# A minibinder for carboxy-cis,cis-muconate cyclase

The target is carboxy-cis,cis-muconate cyclase from leotiomyceta.

Target sequence: MRLATAFSLLCLGSNAAAKLHHLYVGSFNASAIYNVAFDDEALSLSLVQSFPTSDAHFWIDFDHEKKNIYTTSVSKWSSYKIMNNMSIVHTRSLPLTGSCPGSQSIFLTTSPHPPHRVYGSSFGGDVSCGNVFSVHENGTLSDTVQAFDYGSGSGVHGLALAPGGEMLYSADDTGNAVWTHRVDSRTGEVHLVDRLAAPVSGADPRHIVVHPGGGFAYVVFEGTNRLAVYSIDSDGGLAYANISYPLIPPDHNTTAYWSDEVSLSHSTSYLWASSRSRIPDSPGYITAFTLSPSGEIQSQLFLTPTSSSGGMANAVSPSAFSDEFVALTDNERGFVQIWGFDGVGAGVVDTLELAGNGCCANAIWYD

Starting binder sequence: MSRKKKIRVDFENVSDSDELYSLYIKKLDDLYRQVDKQLDKGIDDDEIELEIIGGNLSPYLELEIKKQVKKHVRKR

The predicted pose of the binder on its target:
Amino acid sequence: MRLATAFSLLCLGSNAAAKLHHLYVGSFNASAIYNVAFDDEALSLSLVQSFPTSDAHFWIDFDHEKKNIYTTSVSKWSSYKIMNNMSIVHTRSLPLTGSCPGSQSIFLTTSPHPPHRVYGSSFGGDVSCGNVFSVHENGTLSDTVQAFDYGSGSGVHGLALAPGGEMLYSADDTGNAVWTHRVDSRTGEVHLVDRLAAPVSGADPRHIVVHPGGGFAYVVFEGTNRLAVYSIDSDGGLAYANISYPLIPPDHNTTAYWSDEVSLSHSTSYLWASSRSRIPDSPGYITAFTLSPSGEIQSQLFLTPTSSSGGMANAVSPSAFSDEFVALTDNERGFVQIWGFDGVGAGVVDTLELAGNGCCANAIWYD
Amino acid sequence: MSRKKKIRVDFENVSDSDELYSLYIKKLDDLYRQVDKQLDKGIDDDEIELEIIGGNLSPYLELEIKKQVKKHVRKR
């Protein structure tokens, strides 16, 4: 309402920015990737193209030049080349490997630093594995350079690299911990430094992001519905900062929700997070925090109901081009949604319903 | 020749993601009760095997069911 009006005015004033911005969207059940476009002047989403794939893709991410997409692929990991017309072509799949029977690929992240490895984790078995992949010069997945495990009882659902690429942090949901591995700068292989238990039973760290200043990591606790702050010391070690923020209203039943996502805004001046409702047709929540230049949370701006429960998604994805927009995915109704943000509050700008079963997982901004 | 106690979860044929999510929640609650019965009898959690059945069961849904059962057992 007021936010939509403010965003319209701001968008109309920009002459230097592209008005049409593309996203790619993964799905949990549909074997497809979608290309979606957001027009920041018309404030509208549209489906550009649906790409049939051989597997569902629970998580997708770009390489450092945004010339390739890497995906989880159930029992595999896949790479796709992005063509000049925004279409994608499957180039390679590598198996999930390691001592993690019954596990499936669940998350991946890419290093922007040479040798540009791809890091993935598995979930659903008694043990999570990590896989580290080399890529060809063109970004196609090449080989598994390392397979390692997180030990009995682990369920690593999220990964983040330190800004220099020297550390890999892992959010261990079922193991209720965060892991720290040192990354070998030459090979990209990882070596365990520490396993830090979460501060409370049932916290269940799910996803993690690291501030570019290198001093803080932010972890969403799926079980307690809190956004937790960790400090990072000069050696790259994590410590819980004894600071957390609610991702659901404090008077709401904690067991009726499962918080899911945390992500930094374009300028890194804001941190976004989201929660899902376990009750169909009951809303999850979306929130944003202000950050100091060093990454300290200064305030929580709002905690706003989402349009749906989020299903197994509600993955918030800040735009790659400005702080004014974030995408939110939903798998209960199957949509991609844009929220507008004016620095104080946020509201829905447009919703794109994607027909078919099992959309949507996460969304990533091409531009 | 299974050495584990099997608990079956059978998903119905549903045509719509809203119905699937609701069914998942209901089946999960039933599954918790069945797992609790085995644990109350002294069966260890590593001796329980979930047999998840569904014509078009999503790979992600199977993964989530296993995750939630692990968390349920941990919280007992």
């Amino acid at each position: 309402m007021r936010l939509a009006t403010a965003f319209s005015l701001l968008c109309l004033g920009s002459n230097a920015a592209a008005k049409l911005h593309h996203l790619y969207v993964g799905s949990f059940n549909a074997s497809a990737i979608y290309n979606v476009a957001f027009d920041d002047e018309a404030l509208s989403l549209s489906l550009v193209q649906s790409f049939p794939t051989s597997d569902a893709h629970f998580w997708i991410d770009f390489d450092h030049e945004k010339k390739n997409i890497y995906t989880t692929s159930v029992s595999k990991w896949s790479s796709y080349k992005i063509m000049n017309n925004m279409s994608i072509v499957h180039t390679r799949s590598l198996p999930l490997t390691g001592s993690c029977p019954g596990s499936q690929s669940i998350f991946l992240t890419t290093s922007p630093h040479p040798p540009h490895r791809v890091y993935g984790s598995s979930f659903g078995g008694d043990v999570s594995c990590g896989n580290v992949f080399s890529v060809h010069e063109n970004g196609t997945l090449s080989d598994t350079v390392q397979a390692f495990d997180y030990g009995s009882g682990s369920g690593v659902h999220g990964l983040a690299l330190a800004p220099g690429g020297e550390m890999l942090y892992s959010a261990d949901d079922t193991g209720n911990a965060v892991w720290t591995h040192r990354v070998d700068s030459r090979t990209g292989e990882v070596h365990l430094v520490d396993r830090l238990a979460a501060p409370v039973s049932g916290a269940d760290p799910r996803h993690i992001v690291v501030h570019p200043g290198g001093g803080f990591a932010y972890v969403v606790f799926e079980g307690t519905n809190r956004l937790a702050v960790y400090s990072i010391d000069s050696d790259g070690g994590l410590a819980y900062a004894n600071i957390s923020y609610p991702l659901i209203p404090p008077d709401h039943n904690t067991t009726a929700y499962w918080s899911d996502e945390v992500s930094l805004s374009h300028s890194t001046s804001y941190l976004w997070a989201s929660s899902r409702s376990r009750i169909p047709d009951s809303p999850g929540y979306i929130t944003a925090f202000t950050l100091s230049p060093s990454g300290e949370i200064q305030s929580q701006l709002f905690l706003t109901p989402t349009s749906s429960s989020g299903g197994m998604a509600n993955a918030v994805s800040p735009s790659a081009f400005s702080d004014e927009f974030v995408a939110l995915t939903d798998n209960e109704r199957g949509f991609v949604q844009i929220w507008g943000f004016d620095g104080v509050g946020a509201g829905v700008v447009d919703t794109l319903e994607l027909a078919g079963n099992g959309c949507c997982a996460n969304a990533i901004w091409y531009d | 020749m299974s050495r584990k106690k099997k608990i079956r979860v059978d998903f119905e044929n549903v045509s719509d993601s809203d119905e699937l999510y609701s069914l998942y929640i209901k089946k999960l609650d039933d599954l918790y009760r069945q797992v609790d019965k085995q644990l109350d009898k002294g069966i260890d959690d590593d001796e329980i095997e979930l047999e998840i059945i569904g014509g078009n069961l999503s790979p992600y849904l199977e993964l989530e069911i296993k995750k939630q059962v692990k968390k349920h057992v941990r919280k007992r």

Every structure and outcome described here is a computed prediction, and none comes from a binding measurement.

## The start of helix 2 and the face of helix 1

I'd call S58E with Y60L a predicted loss for binding, compared with the starting binder, which is the first parent. In the parent, loop residue Ser58 hydrogen-bonds to target Asn29, while Tyr60 on helix 2 lies against target Phe28, Phe58, Ile106 and Met312. Glutamate adds length and charge at a short polar contact, and leucine removes a ring from a hydrophobic patch. Either could explain why the design has no reliable docked position. The parent stays.

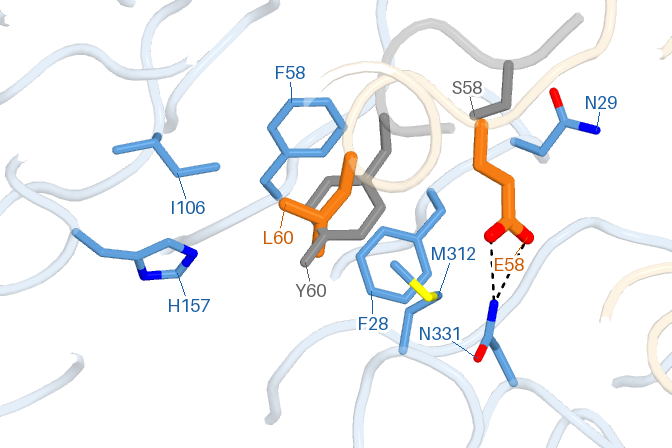
Y60L and S58E near target Phe28, Asn29, Phe58 and Met312, with old side chains in gray, new ones in orange and target residues in blue. Here and below, any dashes link polar atoms that lie close in one sampled model; only those that persist from model to model count as bonds in the text.

D16T and Y21F in the binder are predicted to leave it on par with the parent. Loop position 16 has no lasting contact with the target in either form. On helix 1, Tyr21 hydrogen-bonds to the backbone of target Ser277 and rests on Pro280, Gly311 and Met312. Phenylalanine gives up that bond and lies against target Arg278, Pro280 and Gly311, which suggests that the hydroxyl is dispensable. Neither change is kept.

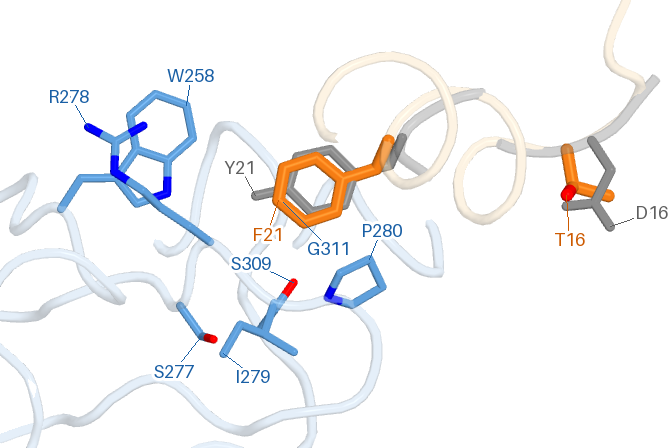
Y21F and D16T, with target Ser277, Arg278, Pro280 and Gly311.

The short version for S58T with L63H is weaker predicted binding, and the parent stands. Threonine keeps a hydroxyl but adds a methyl branch where serine meets target Asn29. Histidine puts a polar ring where the binder's Leu63 fits against target Gln104 and Gly124. The model cannot place this design with confidence, so crowding at either site remains only a possible cause.

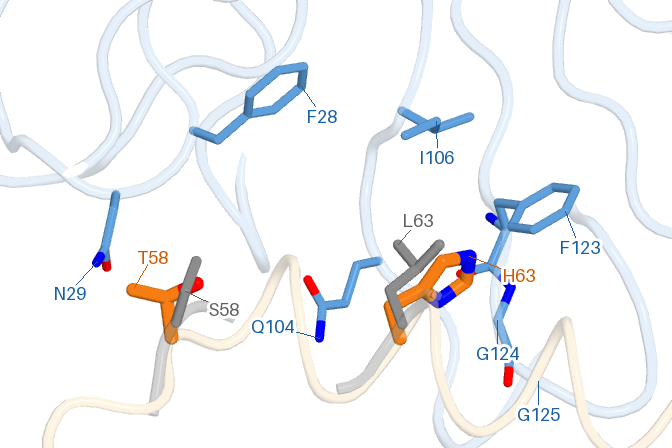
L63H and S58T laid onto the parent's pose, near target Asn29, Gln104, Phe123 and Gly124.

I'd call Y60I with L61Q neutral for predicted binding. The binder's Ile60 still meets target Phe28, Phe58 and Met312 but does not reach Ile106, and Gln61 only grazes the Met312 that leucine covered. The binder shifts, and its Tyr21 loses contact with target Ser277, Pro280 and Gly311. Meanwhile, binder Glu64 gains a salt bridge to target Arg278, and binder Lys70 reaches target Gly153 and the Asp126 backbone. Gains and losses appear to cancel, and the parent is retained.

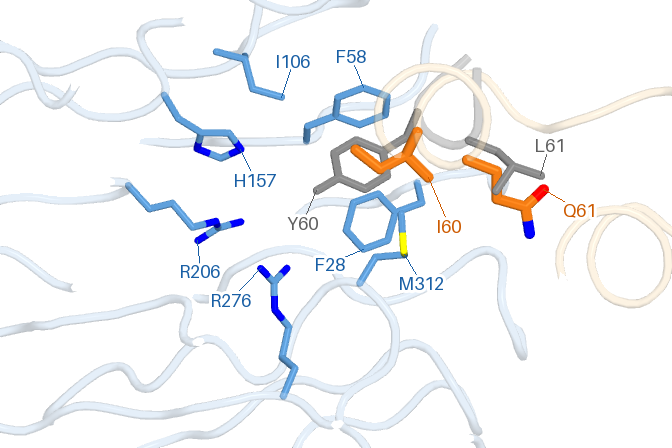
Y60I and L61Q beside target Phe28, Phe58, Ile106 and Met312.

## Charged and aromatic surfaces along the helices

Y21F and K67N in the binder are predicted to make it bind better than the parent. Phe21 again trades the bond to target Ser277 for contact with Arg278. On helix 2, the old Lys67 forms a salt bridge with target Glu222, but also sits near the positive Arg206 and Arg276. Asparagine keeps the contact with target Phe123 and hydrogen-bonds to Thr174, without that repulsion. Binder Lys70 and Lys71 now also touch Thr174, and Lys75 pairs with target Asp204.

The earlier neutral result involving Y21F hints that position 67 matters more, although neither change is tested alone. This design becomes the parent.

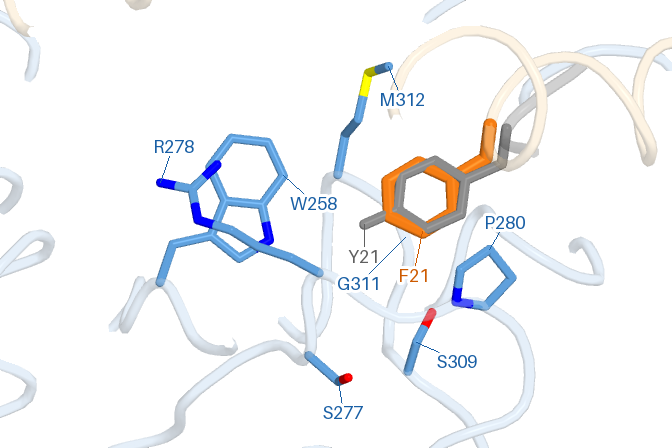
Y21F beside target Ser277, Arg278, Pro280 and Gly311.

The short version for P59K with E64K is much weaker predicted binding. The binder's Pro59 sits against target Val74 at the start of helix 2, where proline's rigidity is well suited. Its Glu64 rests on target Trp258, close to the like-charged Glu222. Lysine might seem a remedy for that repulsion, yet the design has no dependable placement on the target. Losing the proline or adding positive charge could be responsible, and both changes are dropped.

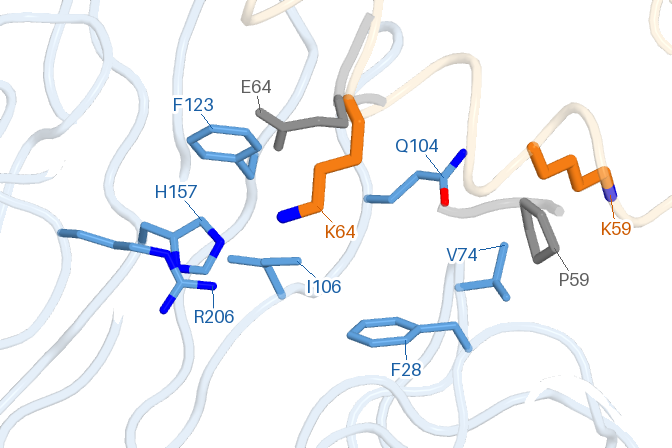
E64K and P59K, with target Val74, Gln104, Phe123 and Arg206.

I'd call S22K with Y60H a predicted win for binding. On helix 1, Ser22 hardly reaches target Pro280, whereas the longer lysine lies along it and forms a salt bridge with Asp281. The binder's His60 keeps target Phe28, Phe58 and Met312, but gives up tyrosine's contact with Ile106 and its hydrogen bond to His157. Binder Leu63 now meets Ile106, and the Pro59 backbone bonds to target Gln104. The smaller ring may let helix 2 settle better, though the new salt bridge could equally account for the gain. Both changes pass into the new parent.

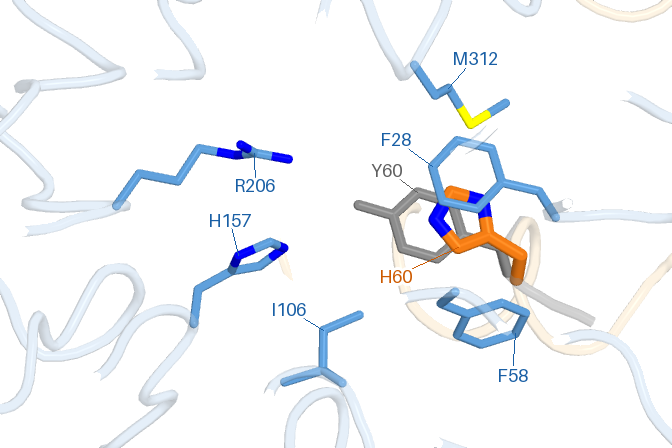
Y60H among target Phe28, Phe58, Ile106, His157 and Met312.

H60Y and N67K in the binder are predicted to make it far poorer than the parent. Tyr60 regains target Ile106, while Lys67 trades the bond to Thr174 for a salt bridge with Glu222, again close to Arg206 and Arg276. Binder Arg74 gains a salt bridge to target Asp204, but binder Pro59, Leu63 and Lys71 lose their links to target Gln104, Ile106 and Thr174, respectively. Added salt bridges do not seem to make up for the altered fit and nearby positive charges. The parent keeps His60 and Asn67.

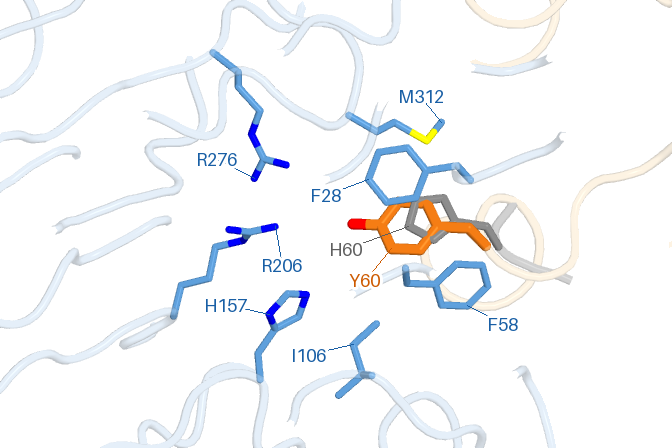
H60Y, with target Phe28, Phe58, Ile106 and Met312.

The short version for H60F with K71E is a large predicted drop in binding, so neither is adopted. Phenylalanine keeps a ring for target Phe28, Phe58 and Met312, but lacks histidine's polar nitrogens. The parent's Lys71 forms salt bridges with target Asp173, Asp204 and Glu222, and glutamate would bring a negative charge to this acidic cluster. Repulsion is a plausible reason that no convincing complex emerges, though H60F may contribute.

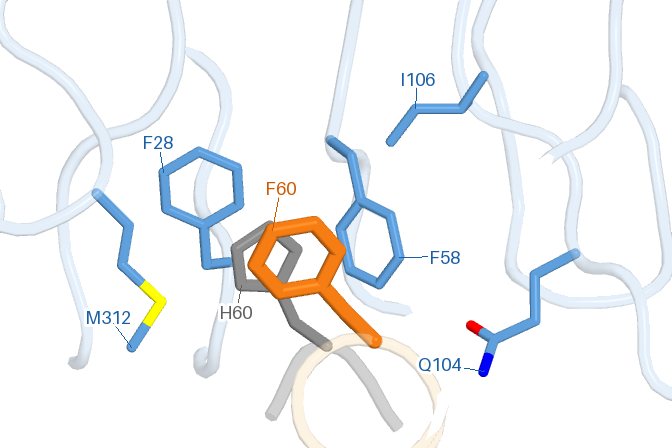
H60F laid onto the parent's pose, near target Phe28, Phe58, Ile106 and Met312.

## Helix 1 and the middle of helix 2

I'd call D18S with Y24F a predicted gain for binding. On helix 1, Asp18 has no stable target contact, and its serine replacement just brushes target Glu332. Binder Phe24 lies against target Trp258 and Met312, as tyrosine does. Elsewhere, binder Asn67 gains a hydrogen bond to target Asp173. Removing a negative charge near a glutamate could help, as could removing a hydroxyl from a hydrophobic contact, but the contacts do not settle the matter. This design is the next parent.

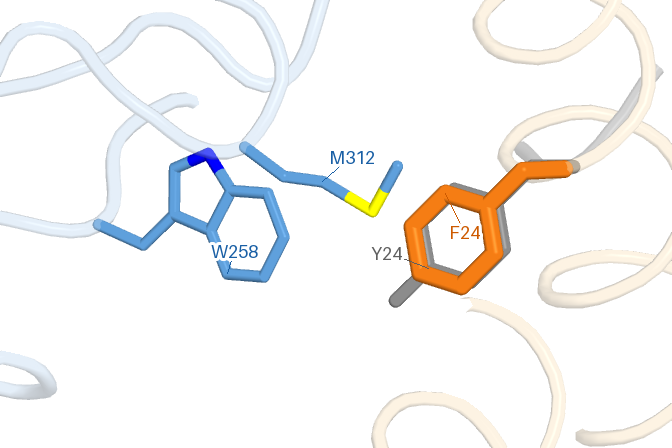
Y24F against target Trp258 and Met312.

S18D and N67K in the binder are expected to weaken binding relative to the parent. Asp18 skims target Asn357 instead of Glu332. Lys67 replaces the hydrogen bonds to target Asp173 and Thr174 with salt bridges to Asp173 and Glu222, once more near Arg206 and Arg276. Binder Phe21 and Glu64 pick up target Arg278 and Met312, respectively, but Phe24 loses Trp258 and Met312, and Ile25 loses Arg278. Helix 1 appears less well seated, and the parent is unchanged.

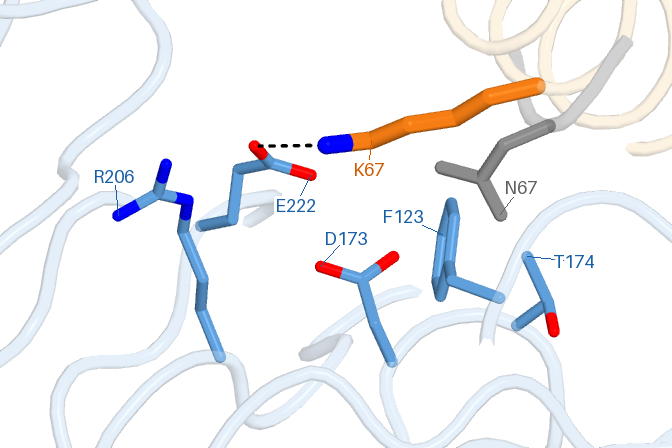
N67K among target Phe123, Asp173, Thr174, Arg206 and Glu222.

The short version for L63Q with Q68W is far worse predicted binding. In the parent, Leu63 fits against target Gln104 and Phe123, while Gln68 hydrogen-bonds to target Glu222 and Arg278 and rests on Trp258. The design makes a hydrophobic contact polar and replaces a bridging amide with a bulky ring that cannot bond in the same way. Either mismatch might explain its uncertain docking, and it is set aside.

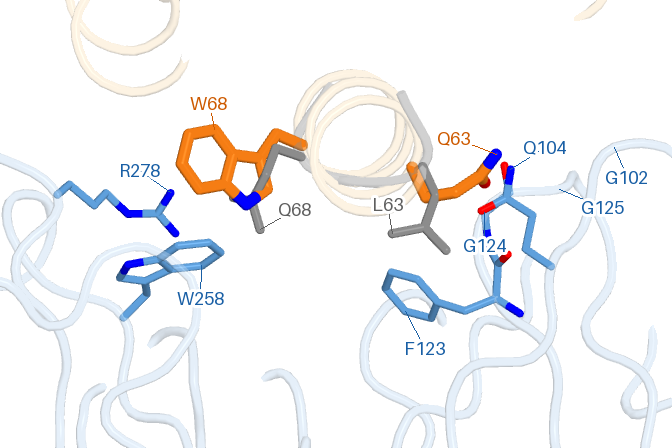
L63Q and Q68W near target Gln104, Phe123, Trp258 and Arg278.

I'd call H60Y with N67K, now applied to the current parent, a large predicted loss for binding. Tyr60 adds contact with target Ile106. Lys67 exchanges asparagine's hydrogen bonds for salt bridges to target Asp173 and Glu222, with Arg206 nearby, and binder Gln68 loses its bond to Glu222. Lysine may be competing with its neighbor for that glutamate, but its effect cannot be separated from tyrosine's. The parent is kept.

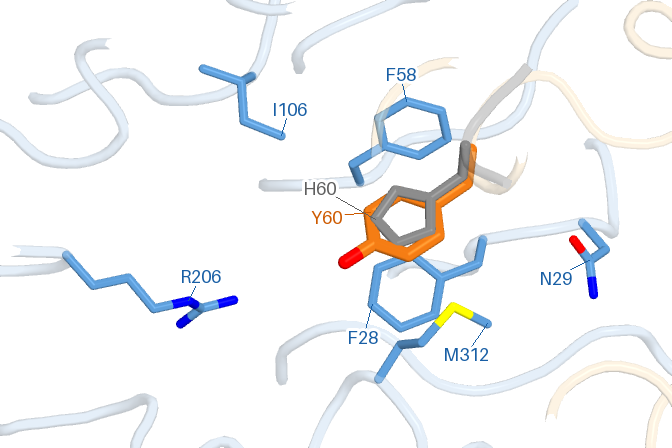
H60Y beside target Phe28, Phe58, Ile106 and Met312.

L28G and K71R in the binder are predicted to leave it much weaker than the parent. Binder Leu28 makes only slight contact with target Arg278, and glycine has no steady contact and tends to destabilize helices. Arg71 keeps the salt bridges to target Asp173, Asp204 and Glu222, but its packing moves from Asp173, Thr174 and Asp204 to Glu222, and its charge comes near Arg278. Binder Phe24, Leu63 and Asn67 lose their links to target Trp258, Phe123 and Asp173, respectively. A looser helix 1 or a poorly fitting arginine could be the cause, and neither change is kept.

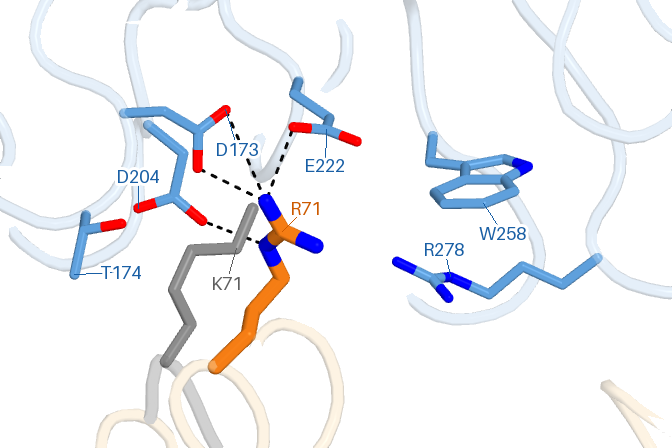
K71R among target Asp173, Asp204, Glu222 and Arg278.

## The whole interface

The best design carries D18S, Y21F, S22K, Y24F, Y60H and K67N. It is predicted to bind far better than the starting binder, with a confidently modelled interface.

Final binder sequence: MSRKKKIRVDFENVSDSSELFKLFIKKLDDLYRQVDKQLDKGIDDDEIELEIIGGNLSPHLELEIKNQVKKHVRKR

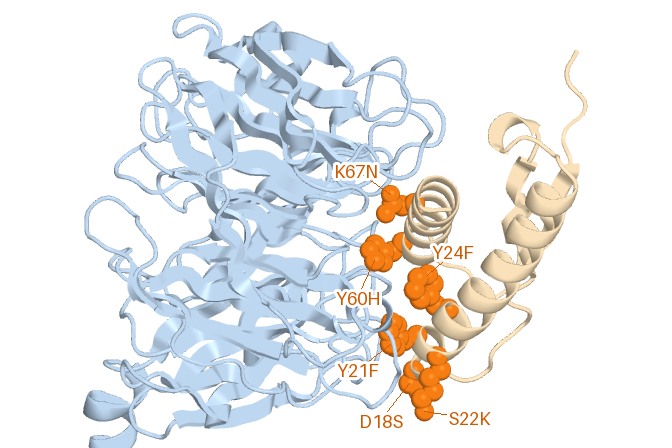
The final complex, with the target in pale blue, the binder in pale orange and side chains that differ from the start as orange spheres.

The changes come in pairs, so preferences at single positions are inferences. On helix 1, the predictions favor phenylalanine at 21 against target Pro280, Gly311 and Met312, and at 24 against Trp258 and Met312. They also favor lysine at 22 to reach target Asp281, and a small, neutral serine at 18.

Helix 2 carries most of the modelled interface. Its near end does best with binder Ser58 bonding to target Asn29, Pro59 on Val74, His60 against Phe28, Phe58 and Met312, and a hydrophobic Leu63 on Gln104 and Phe123. Its middle favors neutral amides, with binder Asn67 bonding to target Asp173 and Thr174, and Gln68 to Glu222 and Arg278. Its far end suits positive side chains, notably binder Lys71 at target Asp173, Asp204 and Glu222, supported by Lys70, Arg74 and Lys75.

The predictions argue for caution with larger residues at 58, polar ones at 63, bulk at 68, glycine at 28, lysine at 59 or 64, and glutamate or arginine at 71. Most consistently, they disfavor lysine at 67, especially alongside Tyr60, apparently because the acidic residues it reaches have target arginines close by.